A phenylalanine set in a helix, with aliphatic, acidic and basic neighbours, is the most distinctive residue of the site considered here. The target is a toxin-antitoxin (TA) system toxin of the CbtA family, and the binder is an antibody Fv.

Target sequence: MKNDPVNPVPSGPASVDETDAWQRLLSCLLEQHFGLKLADTPFTDREVIREYIEAGIPLTDAVNFMVDRLGLVRISGTPYHWQEQTSYISAMDILEAMRAMDM

Starting design: VH: EVQLVESGGGLVQPGGSLRLSCAASGFNISSYSIHWVRQAPGKGLEWVAYISPKRDTKSYADSVKGRFTISADTSKNTAYLQMNSLRAEDTAVYYCARDIKFPFGPNILFYWGQGTLVTVSS VL: DIQMTQSPSSLSASVGDRVTITCRASQSETYSFAWYQQKPGKAPKLLIYSTSYLKSGVPSRFSGSRSGTDFTLTISSLQPEDFATYYCQQDNNRPYTFGQGTKVEIK

All structures and binding effects described here are computed, not measured. Numbering is sequential along each chain. Binder residues carry H: (heavy) or L: (light), and target residues have no prefix. Each step compares one substitution with the baseline, the best design so far. At first this is the starting design, which has no reliable placement on the target.

The modelled complex suggests that H:Pro103Glu, in CDR-H3, loosens binding. The substitution trades a rigid, nonpolar ring for a flexible, charged side chain, which could cost loop shape or hydrophobic surface. Neither design is placed well enough for contacts to test this.

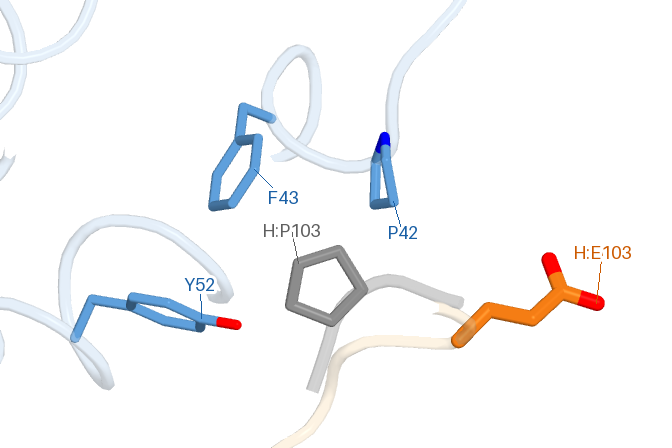
H:Pro103Glu, with the old side chain in gray, the new one in orange, and target Pro42, Phe43 and Tyr52 in blue. In every panel, a dashed line is a polar contact in that particular model; the text goes by what most predictions agree on, which may be fewer bonds.

For L:Ser32Leu, in CDR-L1, the predicted verdict is neutral. Replacing a small hydroxyl side chain with a larger hydrocarbon leaves the binding mode unresolved, and serine stays.

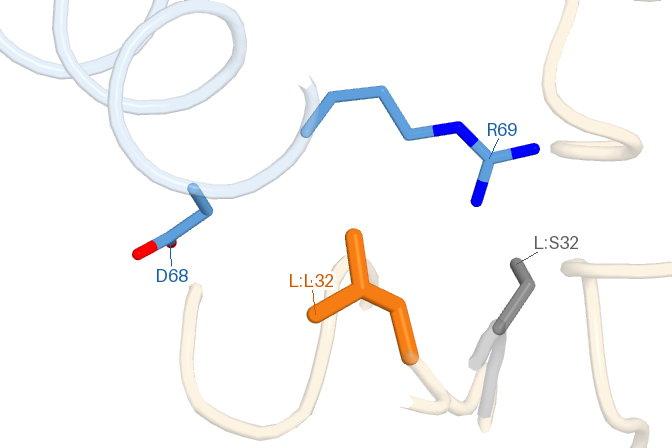
L:Ser32Leu with target Asp68 and Arg69.

Prediction places H:Lys101Trp, in CDR-H3, below the baseline. Losing a positive charge may be unfavourable against an acidic target, or the indole may be too bulky, but the complex remains too uncertain to say.

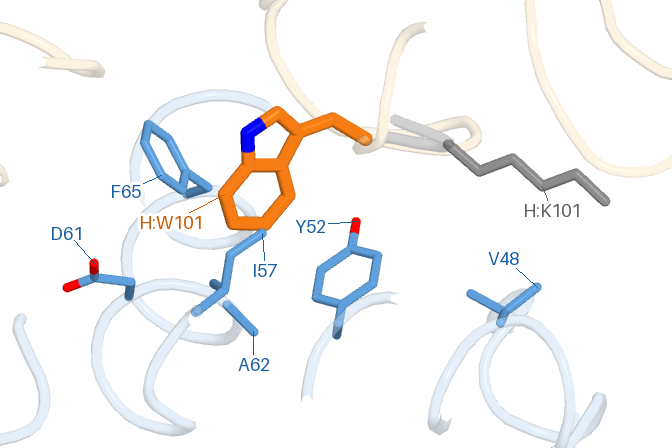
H:Lys101Trp with target residues including Tyr52, Ile57, Asp61 and Phe65.

The next step evaluates H:Phe102Met, also in CDR-H3, and the variant is expected to bind about as tightly as the baseline. A defined complex does emerge, with the flexible methionine lying against Tyr52 and Phe65. A clearer pose thus need not mean better predicted binding, and the substitution is not kept.

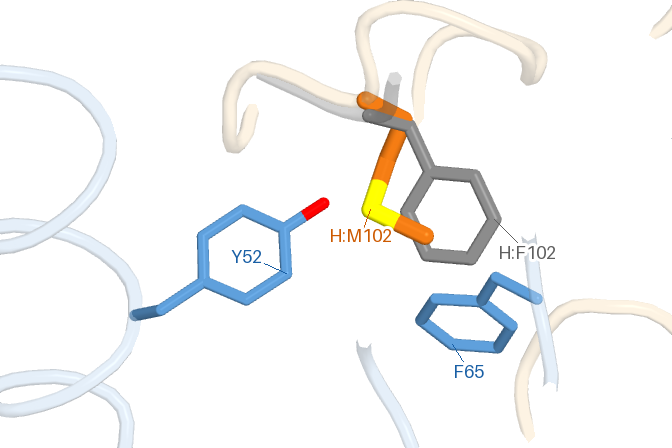
H:Phe102Met with target Tyr52 and Phe65.

In CDR-L2, the substitution L:Tyr53Leu brings essentially no change in computed binding. The aromatic ring and its hydroxyl are removed, but neither version settles on the target, so there are no contacts to compare.

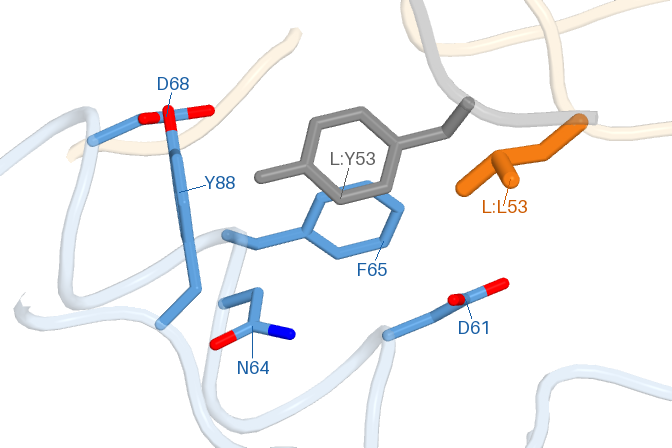
L:Tyr53Leu with target Asp61, Asn64, Phe65, Asp68 and Tyr88.

Introduced into CDR-H3, H:Pro106Lys roughly preserves predicted binding. It frees the backbone from the proline ring and adds a long, positive side chain, without establishing a dependable pose.

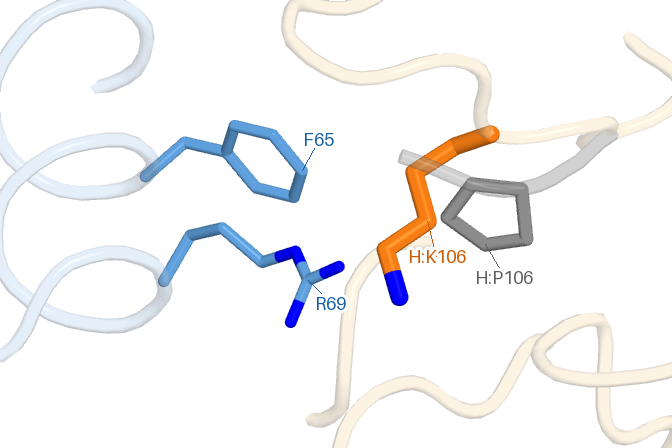
H:Pro106Lys with target Phe65 and Arg69.

Modelling suggests that H:Phe104Trp, in the same loop, makes little difference to binding. The side chain grows while staying aromatic, and the antibody's placement remains in doubt.

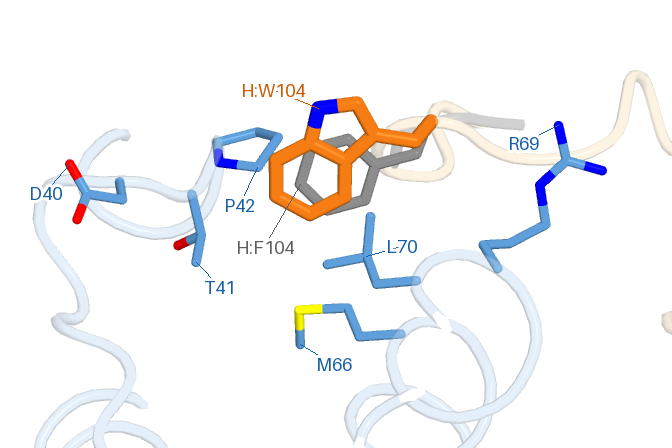
H:Phe104Trp with target residues including Pro42, Met66, Arg69 and Leu70.

Back in CDR-L2, the computed verdict on L:Tyr53Trp is a loss. Since leucine is tolerated here, the larger indole may exceed the available room, although no trustworthy contacts support this inference. The starting design is still the baseline.

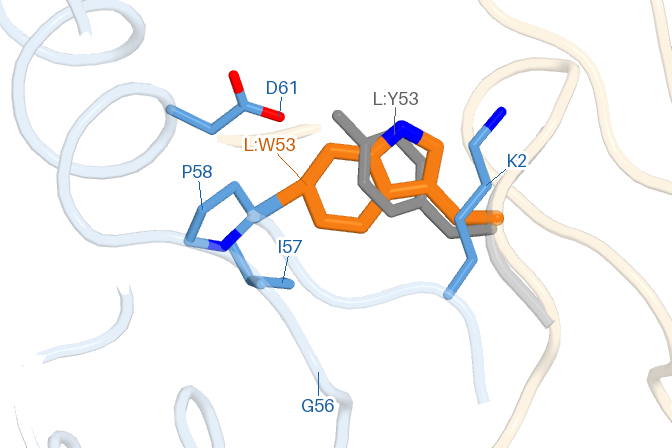
L:Tyr53Trp, with the old binder laid onto the new pose, and target residues including Gly56, Ile57, Pro58 and Asp61.

In predicted binding, H:Phe102Ile ranks above the baseline, and it is carried forward. Where phenylalanine gives no clear complex, isoleucine rests against Tyr52 and Ile57. Both isoleucine and methionine yield a defined pose, suggesting that a nonaromatic, hydrophobic side chain suits this patch. Only isoleucine brings a gain, perhaps because it is compact, branched and less flexible.

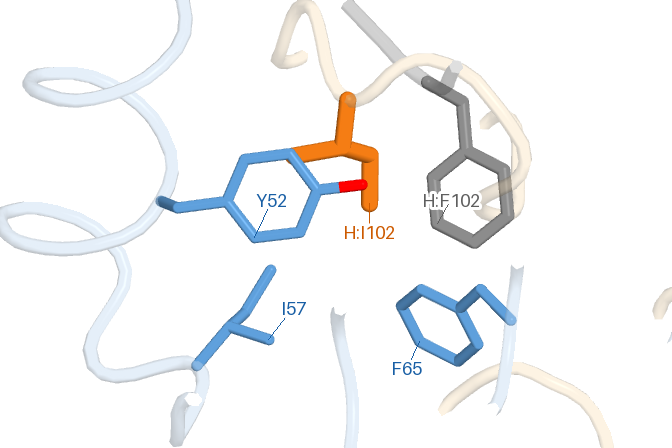
H:Phe102Ile with target Tyr52, Ile57 and Phe65.

With H:Tyr111Met, at the end of CDR-H3, the antibody is predicted to bind about as tightly as the new baseline. Neither side chain touches the target consistently, yet the pose shifts. H:Leu109 meets Ile57, and L:Tyr53 gains a hydrogen bond to Asp68. Meanwhile H:Ile102 leaves Ile57, H:Phe110 leaves Ala55, and the backbone hydrogen bond from H:Lys101 to Glu51 disappears. These changes appear to cancel, and tyrosine stays.

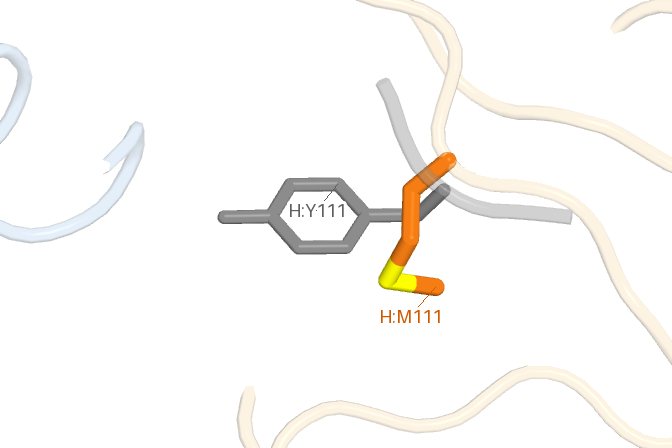
H:Tyr111Met, with the old binder laid onto the new pose and no target residue near enough to draw.

The substitution H:Pro106Gly produces a predicted improvement and joins the baseline. Proline lies against Phe65, whereas glycine makes no persistent contact, and the antibody repositions. H:Arg98 gains a salt bridge with Glu54, and H:Ile100 settles against Glu51 and Tyr52. In exchange, Glu51 loses its hydrogen bonds to H:Tyr32 and the H:Lys101 backbone, and H:Ile102 parts from Tyr52. Lysine here was neutral, albeit in the starting design, so the benefit may come from glycine's small size or backbone freedom more than from simply removing proline.

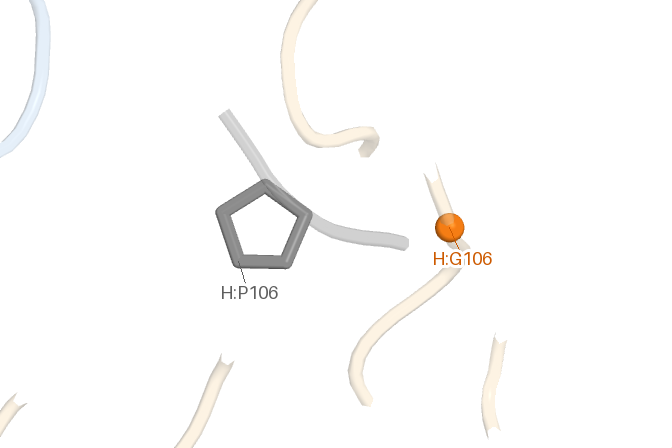
H:Pro106Gly, with the old binder laid onto the new pose and no target residue within drawing range.

Built into CDR-L3, L:Asp91Tyr tightens modelled binding and is retained. Neither residue engages the target steadily, while H:Pro103 loses its contact with Tyr52 and L:Tyr49 its hydrogen bond to Asp61. The contacts do not explain the gain. Removing a negative charge might help against an acidic target, but that is conjecture.

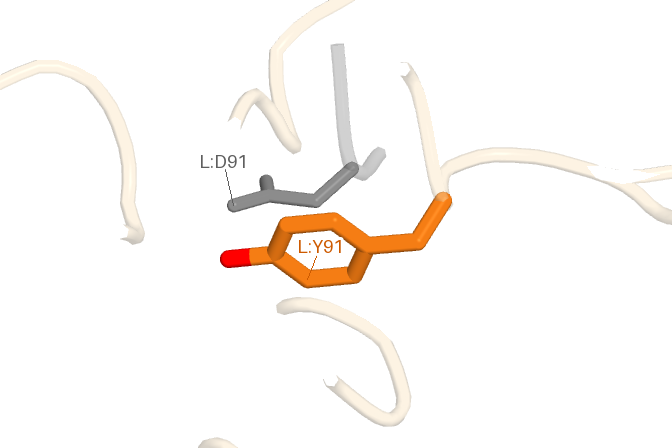
L:Asp91Tyr, with no target residue close enough to show.

The model suggests that H:Arg98Ile, at the base of CDR-H3, greatly loosens binding. In the baseline, arginine forms a salt bridge with Glu51; with isoleucine, the antibody can no longer be placed reliably. A short hydrocarbon cannot pair with a carboxylate, so this charge pair probably helps anchor the loop. Arginine stays.

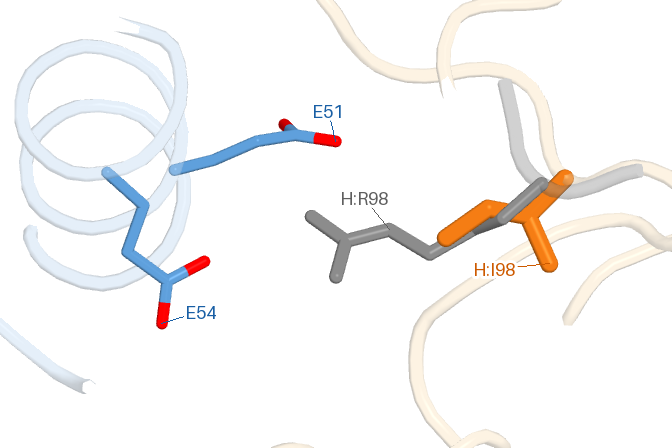
H:Arg98Ile, with the variant laid onto the earlier pose, and target Glu51 and Glu54.

Computed binding puts L:Ser32Asp above the baseline, and the substitution is kept. Serine has no lasting contact, whereas aspartate forms a salt bridge with Arg69. Nearby, L:Thr30 gains a hydrogen bond to the same arginine and L:Tyr31 comes against Asp68, while H:Pro103 returns to Tyr52. Leucine's neutral result in the starting design is consistent with charge, more than bulk, being what helps.

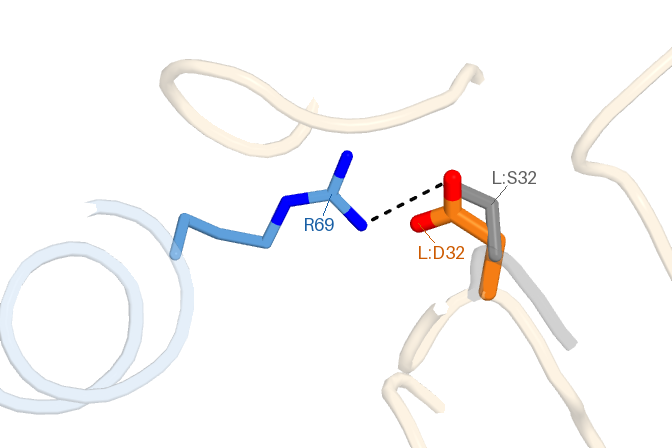
L:Ser32Asp with target Arg69.

With H:Phe110Pro, in CDR-H3, the antibody is predicted to bind far more loosely than the baseline. Phenylalanine covers Ala55 and Ile57, and proline keeps neither contact. The salt bridges from H:Arg98 to Glu51 and Glu54 also vanish, as does the hydrogen bond from L:Thr30 to Arg69. New hydrogen bonds from L:Tyr49 to Asp61 and from L:Lys55 to the Ala55 backbone evidently do not compensate. Proline probably both removes hydrophobic cover and distorts the loop base, and it is not adopted.

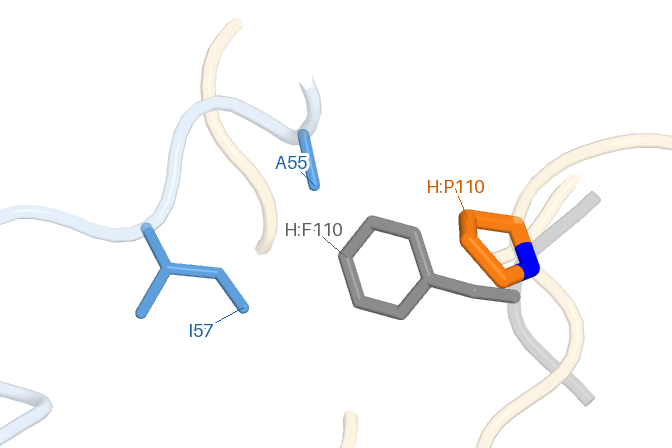
H:Phe110Pro with target Ala55 and Ile57.

The best design overall combines H:Phe102Ile, H:Pro106Gly, L:Asp91Tyr and L:Ser32Asp. Its predicted binding is far better than that of the starting design, and its interface is modelled with confidence.

Final design: VH: EVQLVESGGGLVQPGGSLRLSCAASGFNISSYSIHWVRQAPGKGLEWVAYISPKRDTKSYADSVKGRFTISADTSKNTAYLQMNSLRAEDTAVYYCARDIKIPFGGNILFYWGQGTLVTVSS VL: DIQMTQSPSSLSASVGDRVTITCRASQSETYDFAWYQQKPGKAPKLLIYSTSYLKSGVPSRFSGSRSGTDFTLTISSLQPEDFATYYCQQYNNRPYTFGQGTKVEIK

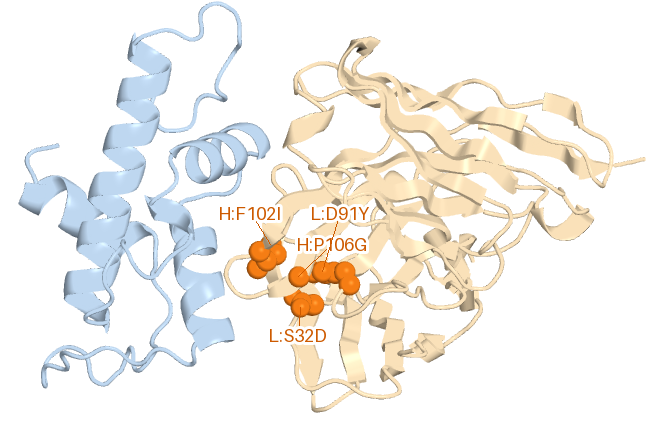
The whole final complex, with the target in pale blue, the binder in pale orange, and side chains that differ from the start as orange spheres.

Against this target, the predictions favour a hydrophobic CDR-H3 flanked by complementary charges. H:Ile100 lies against Glu51, Tyr52 and Ile57, and the branched H:Ile102 now meets Phe65. H:Pro103 and H:Phe104 together cover a patch including Pro42, Phe43, Met66 and Leu70, while the ring of H:Phe110 covers Ala55 and Ile57. The light chain surrounds Phe65 with L:Tyr49, L:Ser50 and L:Tyr53, the last also hydrogen bonding to Asp68 and the Asn64 backbone.

The favoured charges are a positive H:Arg98 facing Glu51 and Glu54, and a negative L:Asp32 facing Arg69. Glycine at H:106 and tyrosine at L:91 are preferred despite lacking steady contacts. Glutamate at H:103 and tryptophan at H:101 or L:53 are disfavoured, at least in the starting design. The largest predicted penalties come from replacing the charge of H:Arg98 with isoleucine and the ring of H:Phe110 with proline.